Engineer: The target is a DinB-like domain-containing protein from Gemmatimonadota, and the binder is a 71-residue minibinder.
Target sequence: MKTLLEPADLESALERIARIRPDTPRRWGRMTPHGMVCHLTDAFLGCLGDRPIPDHSTLLGRTAMRFVAATVPMPWPRGVATVAEADQEKSGTQPGDFAEDVQKLREVTEAFVSRLDPETMRHPIFGRMSRAQWGRWGYRHIDHHARQFGL
Starting binder sequence: QPMTSDEAFDLFIDLFKLLEKNGLDEEEMDETAKGLAKIFEKYNGDKEELKRAMYAFVEEAIEKKKKRRKR

Computed backbone of the complex, before any changes:
């Protein structure tokens, strides 16, 4: 299973998402290319604690949903993108310069890997995760949105 | 017919709602998730067999919980 903790997987994920353009067609949902870039950045900053995100975790989120998201070797369902779109529209970071925001995403993703600390980090839905689960979730989150845009 | 990601997501949600309804706590539910993972790893594309195995596993966990409460 791929993970951001493997340098080759991290590089591959970042290279895929770096192909995003302002006019890249999406395969599902309502998210724009720039919105997706901001969403991924916000998610990683939230997990690091640099961008406060309210705790929405429930028993089901900390068990079943975490398990499916970080352990089951299947692509995430497309409905996850619909939830992400709603959150980004309400409280997400607004787009600035596209190229700068893409570069920021790369830097934040690298910081997520280098600063990863399972003892302090909490996912707003899944709660606590192991180092291995964080690495798999990070890769799969990027992969999910890359698939959304045919990357 | 292979199980889709949407179907798997719904199945796991349904199974865990049953565990919660029957009073299993987070640790018990997490342990059950590990058992379900092993069943899913052996999945051979027979969706109905997979569902039956997973429900049987969850029902066993529920029955163990019920026996403890009757003491």
């Amino acid at each position: 299973m791929k993970t951001l903790l493997e340098p080759a997987d991290l590089e591959s994920a970042l290279e895929r998402i770096a192909r995003i353009r302002p006019d890249t067609p999406r395969r599902w949902g309502r998210m724009t290319p720039h919105g997706m870039v901001c969403h991924l950045t916000d998610a990683f900053l939230g997990c690091l604690g640099d961008r406060p995100i309210p705790d929405h975790s429930t028993l089901l989120g900390r068990t079943a949903m975490r398990f499916v998201a970080a352990t089951v070797p299947m692509p995430w369902p497309r409905g996850v993108a619909t939830v992400a779109e709603a959150d980004q529209e309400k409280s997400g970071t607004q787009p600035g310069d596209f190229a700068e925001d893409v570069q920021k995403l790369r830097e934040v993703t690298e910081a997520f890997v280098s600063r990863l600390d399972p003892e302090t980090m909490r996912h707003p839905i899944f709660g606590r995760m192991s180092r291995a689960q964080w690495g798999r979730w990070g890769y799969r989150h990027i992969d999910h949105h890359a698939r959304q845009f045919g990357l | 017919q292979p199980m889709t990601s949407d179907e798997a997501f719904d199945l796991f949600i349904d199974l865990f709602k049953l565990l919660e309804k029957n009073g299993l706590d987070e640790e018990e539910m997490d342990e059950t998730a590990k058992g379900l993972a092993k069943i899913f790893e052996k999945y051979n594309g027979d969706k109905e067999e997979l569902k039956r195995a997973m429900y049987a596993f969850v029902e066993e966990a529920i029955e163990k919980k019920k026996k403890r409460r009757k003491r």
Every structure here, and every statement about binding, comes from computation; nothing has been measured at the bench. Round one pairs Thr4→Ile/Phe16→Trp. What did the old side chains do?

Analyst: Binder Thr4, in the loop before helix 1, only grazes target Met74. Phe16, on helix 1, lies against target Thr63 and Ala64. The pair underperforms the starting design in silico, so the start remains the current lead. Neither new side chain gets a placement the model trusts, so the contacts can't say why. One inference is that the bulkier tryptophan fits poorly where phenylalanine sat, but the edits came together.

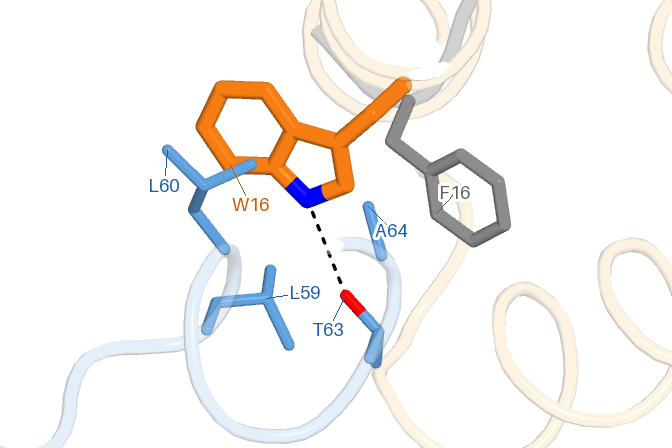
Phe16→Trp on the binder, with the old side chain in gray, the new one in orange and target residues Leu59, Leu60, Thr63 and Ala64 in blue. Dashes in these pictures mark polar contacts in a single prediction; some don't hold up in repeat predictions, and the text doesn't count them.

Engineer: Next is Lys17→Val/Glu20→Ile, further along helix 1. Both swap a charged residue for a greasy one.

Analyst: In the current lead, Lys17 rests on target Leu60 and Glu20 on target Leu59. The double edit performs on par with the lead in silico and isn't carried forward. Ile20 keeps the Leu59 contact, while Val17 has no lasting one, perhaps because it is much shorter than lysine. Ala8 and Ile13 also lose their contacts with Met74 and Leu60. With so little overall change, this end of the helix looks tolerant.

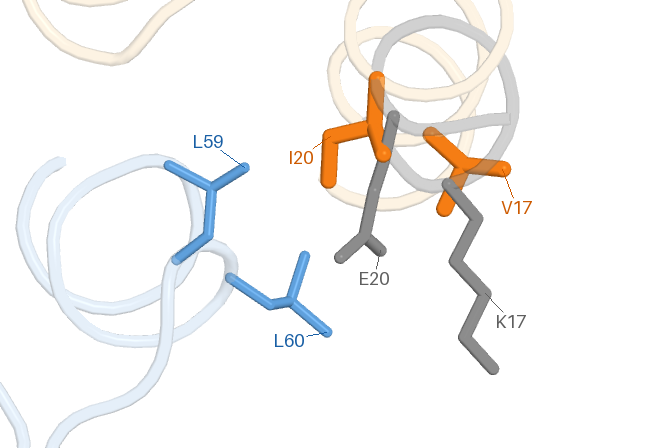
Lys17→Val and Glu20→Ile on the binder, near target residues Leu59 and Leu60.

Engineer: Now Phe16→Ile/Phe40→Ala, which removes an aromatic ring from each of two helices. What were those rings touching?

Analyst: Phe16 meets Thr63 and Ala64 on the target, and Phe40, on helix 2, covers target Val72, Pro73 and Met74. The pair underperforms by a wide margin in silico, and the lead stands. The model finds no reliable position for either replacement. A fair inference is that too much hydrophobic surface goes at once, since alanine in particular offers little to cover a patch like that. How the loss divides between the two is unknown.

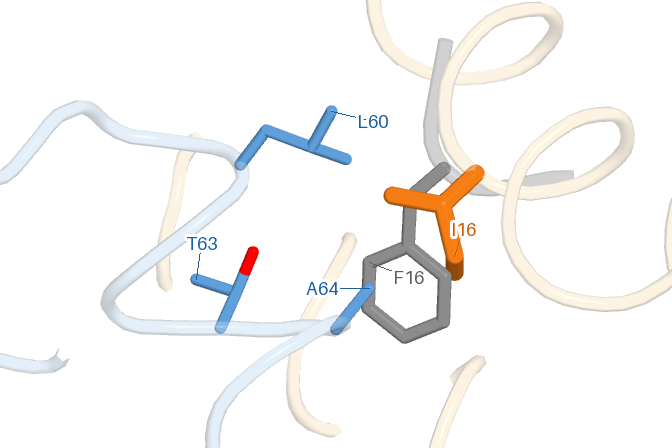
Phe16→Ile on the binder, near target residues Leu60, Thr63 and Ala64.

Engineer: The next edit is a single one, Ala37→Tyr on helix 2. What does the small alanine do there?

Analyst: It touches target Phe67 and nothing else. On its own, the edit performs about level with the lead in silico, so it isn't kept. Tyr37 holds Phe67 and adds Pro73, as a large aromatic side chain plausibly would. Elsewhere, Phe9 gains Trp76 and Glu26 gains Thr63, but Ile13 loses Leu60 and Phe40 loses Pro73. Those gains and losses may roughly cancel.

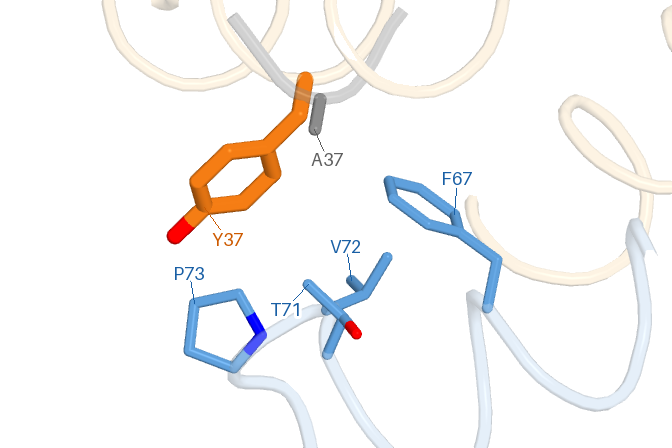
Ala37→Tyr on the binder, near target residues Phe67, Thr71, Val72 and Pro73.

Engineer: Thr4→Ile returns in this round, now with Lys17→Arg. The charge at 17 is unchanged.

Analyst: Thr4 still just brushes Met74, and Lys17 still lies along Leu60. The result is a match for the lead in silico, and the lead doesn't change. Arg17 keeps the Leu60 contact, which fits one long, positively charged side chain replacing another. Ile4 makes no lasting contact with the target.

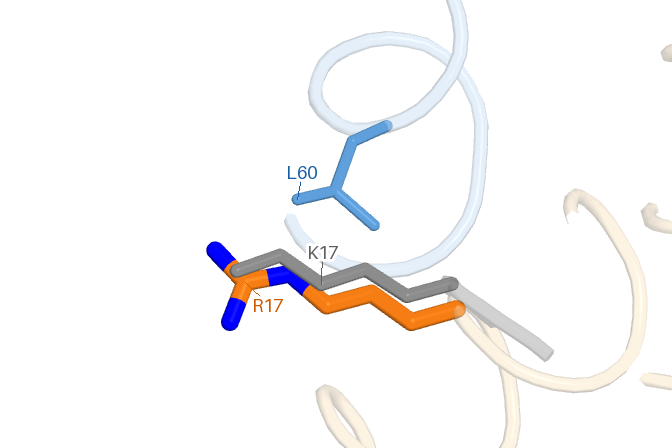
Lys17→Arg on the binder, near target residue Leu60.

Engineer: Ala37→Tyr comes back too, this time with Ala8→Val on helix 1. What is the starting point at each position?

Analyst: Ala8 sits against target Met74, and Ala37 against target Phe67. Together the edits outperform the lead in silico, and this design becomes the current lead, carrying Val8 and Tyr37. Val8 stays on Met74, and Tyr37 reaches both Phe67 and Pro73. Phe9 also picks up Trp76, and Ile13 picks up Ala64. Since Tyr37 alone made no real difference, valine's extra hydrophobic bulk may help, though Ala8→Val was never tried by itself.

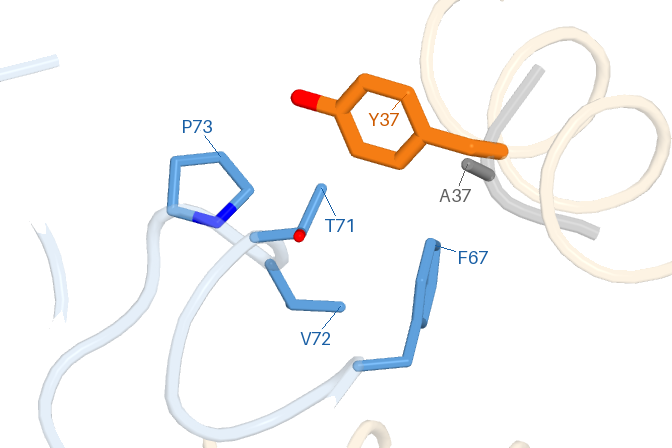
Ala37→Tyr on the binder, near target residues Phe67, Thr71, Val72 and Pro73.

Engineer: Glu20→Arg reverses a charge on helix 1. What is Glu20 doing in the new lead?

Analyst: It packs against target Leu59. The edit underperforms in silico, and the lead is retained. Arg20 has no trustworthy placement, so the contacts offer no direct explanation. Charge may matter: the target shows Arg62 and Arg66 at this site, and another positive group could be unwelcome. Losing the negative charge seemed harmless when isoleucine was tried here alongside Val17.

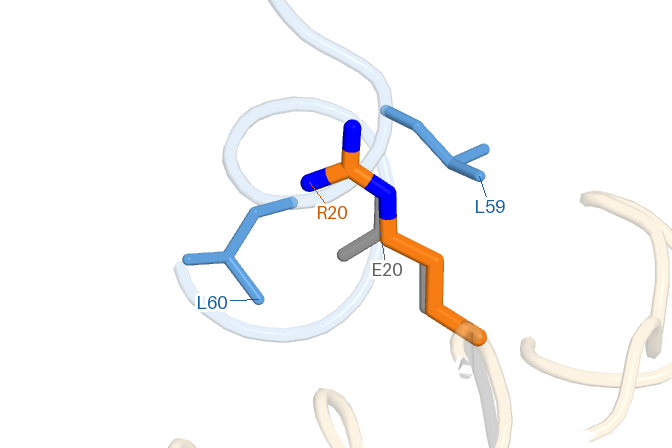
Glu20→Arg on the binder, near target residues Leu59 and Leu60.

Engineer: Glu26→Asp is a subtle one: the same charge on a side chain one carbon shorter. What does Glu26 hold?

Analyst: From helix 2 it packs on target Leu59 and Arg62, and it forms salt bridges with target Arg62 and Arg66. The edit underperforms heavily in silico and is dropped. Asp26 can't be placed with confidence. The likeliest reading is that the shorter acid doesn't reach as well, so matching the charge isn't enough.

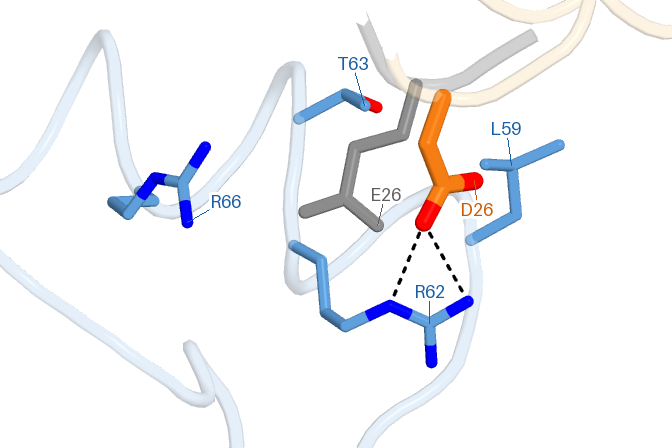
Glu26→Asp on the binder, near target residues Leu59, Arg62, Thr63 and Arg66.

Engineer: The same Glu26→Asp now comes with Phe12→Trp on helix 1. What does Phe12 contribute?

Analyst: Phe12 covers target Phe67, Val68 and Val72, while Glu26 has the packing and salt bridges just described. This pair also falls far short of the lead in silico, and the lead holds. Neither new residue has a dependable position. Because Glu26→Asp did about as badly alone, it could account for the whole drop, and the round says little about tryptophan at 12.

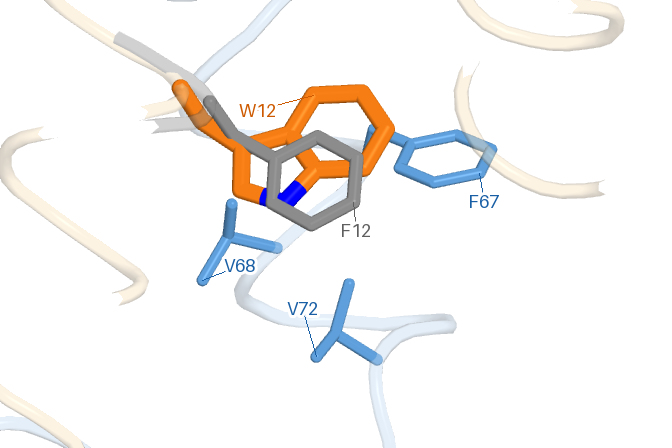
Phe12→Trp on the binder, near target residues Phe67, Val68 and Val72.

Engineer: Glu26→Phe/Tyr37→Leu puts a greasy ring where the acid was and takes the ring away from 37.

Analyst: Glu26 starts with its contacts to Leu59 and Arg62 and its two salt bridges, and Tyr37 with Phe67 and Pro73. The pair underperforms in silico, leaving the lead in place. Phe26 packs on Leu59, Arg62 and Thr63, so there is no shortage of contact, but an uncharged ring can't form a salt bridge with arginine. Leu37 keeps Phe67 and loses Pro73. Either edit could be responsible.

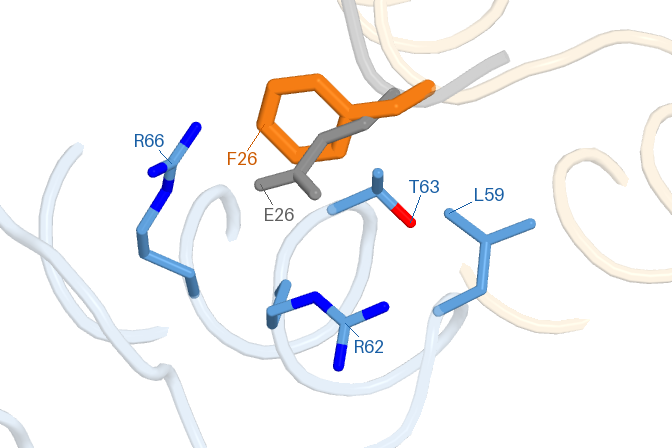
Glu26→Phe on the binder, near target residues Leu59, Arg62, Thr63 and Arg66.

Engineer: Next, Glu20→Asp/Asp30→Pro. A proline inside helix 2 catches my eye.

Analyst: Glu20 packs on Leu59, and Asp30 has a salt bridge with target Arg66. The combination underperforms in silico, and the lead is unchanged. Asp20 still meets Leu59, but Pro30 has no stable contact. Tyr37 gains Val72, while Ile13 loses Ala64 and Met29 loses Leu59. Proline tends to disrupt a helix, which makes it the natural suspect, although no round separates the two edits.

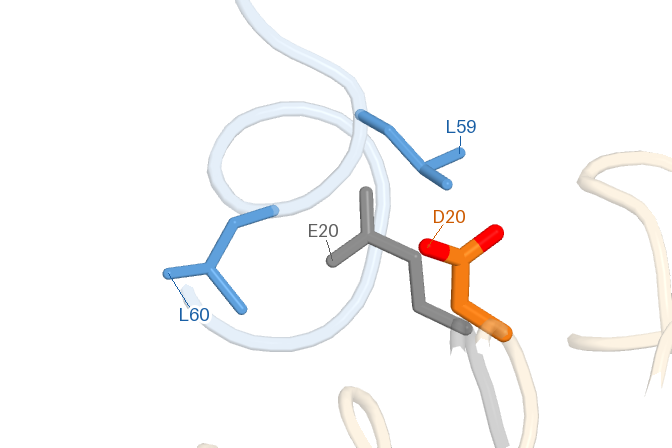
Glu20→Asp on the binder, near target residues Leu59 and Leu60.

Engineer: Position 30 again, with Asp30→Asn alone. That removes the charge and keeps nearly the same size.

Analyst: The residue being replaced is the one bridged to Arg66. Asn30 outperforms the lead in silico and joins Val8 and Tyr37 in the new current lead. It now packs on target Thr63, and the salt bridge is gone. The contacts don't really explain a gain here. At most, a neutral polar side chain may suit a spot beside threonine.

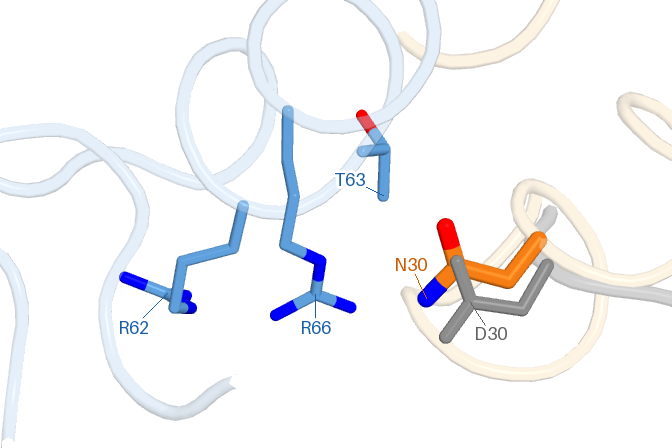
Asp30→Asn on the binder, near target residues Arg62, Thr63 and Arg66.

Engineer: Glu63→Ala moves to helix 3. Does Glu63 touch the target at all?

Analyst: It has no lasting contact. The edit leaves predicted performance level with the lead in silico, and the lead stays as it is. Ala63 doesn't touch the target either, so a flat result is what its distance from the interface would suggest.

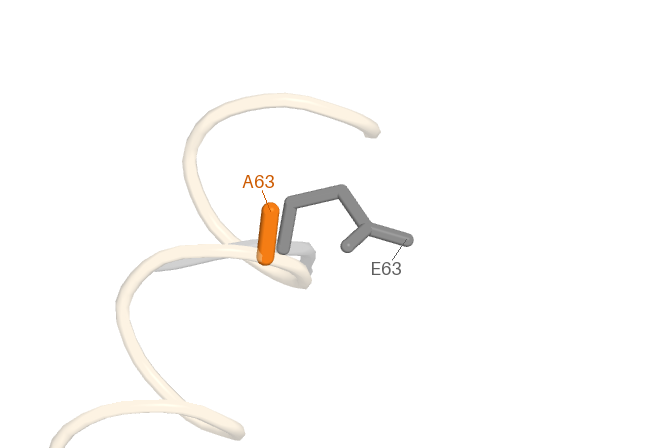
Glu63→Ala on the binder, with no target residue close enough to be drawn.

Engineer: Then Phe9→Trp/Ala33→Ile, adding bulk on both of the first two helices. What is there now?

Analyst: Phe9 packs on target Val68, Trp76 and Pro77, and Ala33 on target Phe67. The pair outperforms the lead in silico, so Trp9 and Ile33 are carried forward. Trp9 keeps all three partners and adds Ala69 and Val80, and Ile33 adds Thr63 to Phe67. Larger hydrophobic side chains covering more of a hydrophobic surface is a sensible explanation, but the two can't be credited separately.

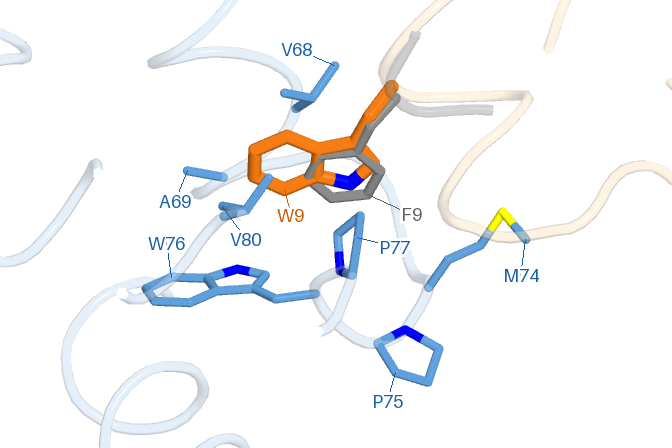
Phe9→Trp on the binder, near target residues Val68, Ala69, Met74, Pro75, Trp76, Pro77 and Val80.

Engineer: Trp9→Leu/Tyr37→Leu replaces two aromatics with leucine. What is at stake?

Analyst: Trp9 has the five contacts just listed, and Tyr37 now touches target Phe67 and Thr71. The double edit underperforms in silico, and the lead survives. Leu9 meets Met65, Val68, Pro77 and Gly79 but gives up Ala69, Trp76 and Val80. Leu37 keeps only Thr71. Asp6 gains a hydrogen bond to the backbone of target Arg78, which evidently doesn't compensate. Lost aromatic surface is a plausible cause, with the blame unassigned.

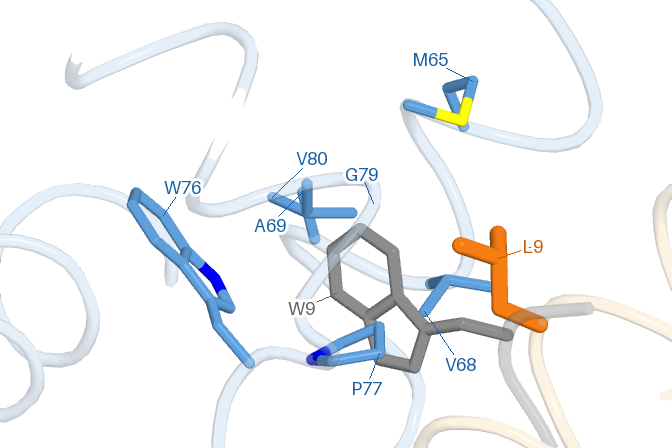
Trp9→Leu on the binder, near target residues Met65, Val68, Ala69, Trp76, Pro77, Gly79 and Val80.

Engineer: Trp9→Leu again, with Phe12→Ile this time. Tyr37 is left alone.

Analyst: Trp9 has the same five partners, and Phe12 packs on Phe67 and Val68. This version runs even with the lead in silico and isn't adopted. Leu9 again touches Met65, Val68, Pro77 and Gly79, while Ile12 keeps its two partners and adds Ala64. Ser5 gains Met74, and Asp6 and Asn30 gain hydrogen bonds to the backbones of Arg78 and Arg62. These new contacts may offset the lost rings, so position 9 doesn't strictly need tryptophan.

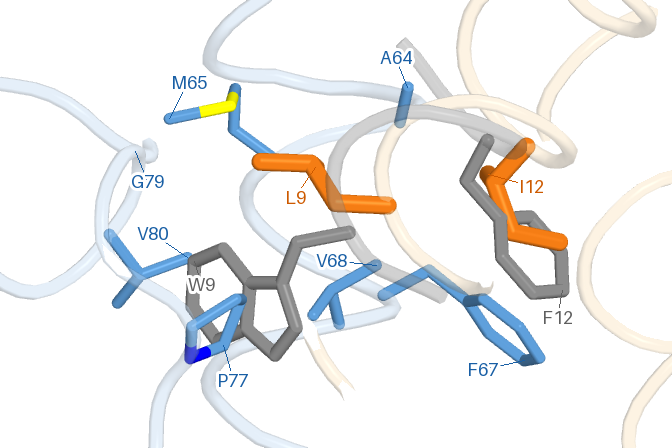
Trp9→Leu and Phe12→Ile on the binder, near target residues Ala64, Met65, Phe67, Val68, Pro77, Gly79 and Val80.

Engineer: Phe12→Tyr/Arg69→Lys keeps a ring on helix 1 and a positive charge on helix 3.

Analyst: Phe12 packs on Phe67 and Val68, and Arg69 makes no lasting contact. The pair outperforms the lead in silico and becomes the new lead. Tyr12 holds both partners and adds Val72, and Trp9 gains Met65. Lys69 remains clear of the target. That points towards Tyr12, whose ring still suits this hydrophobic patch, though it was never tested without Lys69.

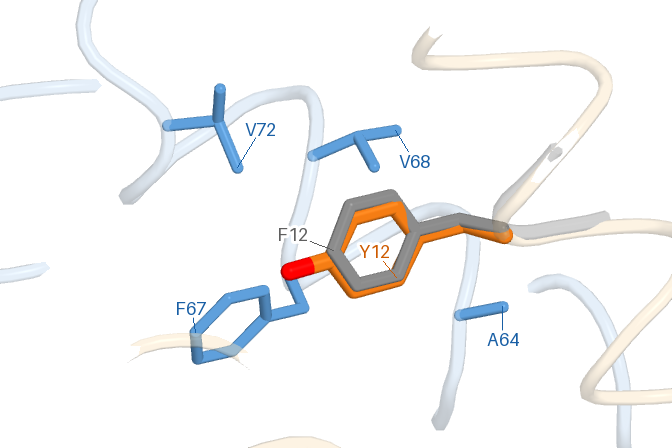
Phe12→Tyr on the binder, near target residues Ala64, Phe67, Val68 and Val72.

Engineer: Where does that leave the design overall?

Analyst: That last lead is the overall best. It carries Val8, Trp9, Tyr12, Asn30, Ile33, Tyr37 and Lys69, it far outperforms the start in silico, and its predicted interface is confident.
Final binder sequence: QPMTSDEVWDLYIDLFKLLEKNGLDEEEMNETIKGLYKIFEKYNGDKEELKRAMYAFVEEAIEKKKKRKKR

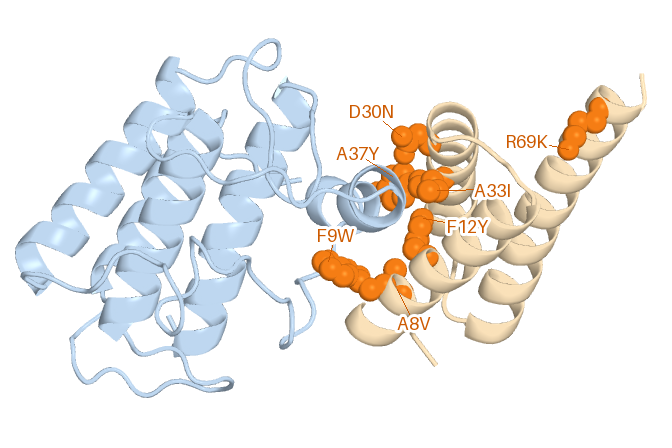
The whole final complex, with the target in pale blue, the binder in pale orange and the side chains that differ from the start as orange spheres.

Engineer: So what does this target want from a binder?

Analyst: The predictions favor two helices presenting a broad hydrophobic face with one well-placed acid. On helix 1, positions 9, 12 and 16 carry much of the contact. Large hydrophobic side chains suit 9 and 12, where tryptophan and tyrosine sit in the best design, though leucine and isoleucine together held level. Phenylalanine is the safest choice at 16, as both rounds that replaced it did worse, each with a second edit. Valine at 8 looks helpful against Met74.

On helix 2, position 26 wants glutamate: aspartate failed badly even alone, and phenylalanine did worse in company. Asparagine at 30 is favored over aspartate by a direct test. Isoleucine at 33 and tyrosine at 37 add hydrophobic contact, and both rounds with leucine at 37 lost ground, again alongside other edits. Phenylalanine at 40 is probably worth keeping.

Engineer: And what should be avoided?

Analyst: The predictions disfavor shortening the acid at 26 and placing arginine at 20. They also advise caution about proline at 30 and about stripping out several large hydrophobic side chains at once. Position 17 tolerates change, and Glu63, far from the interface, offers little leverage.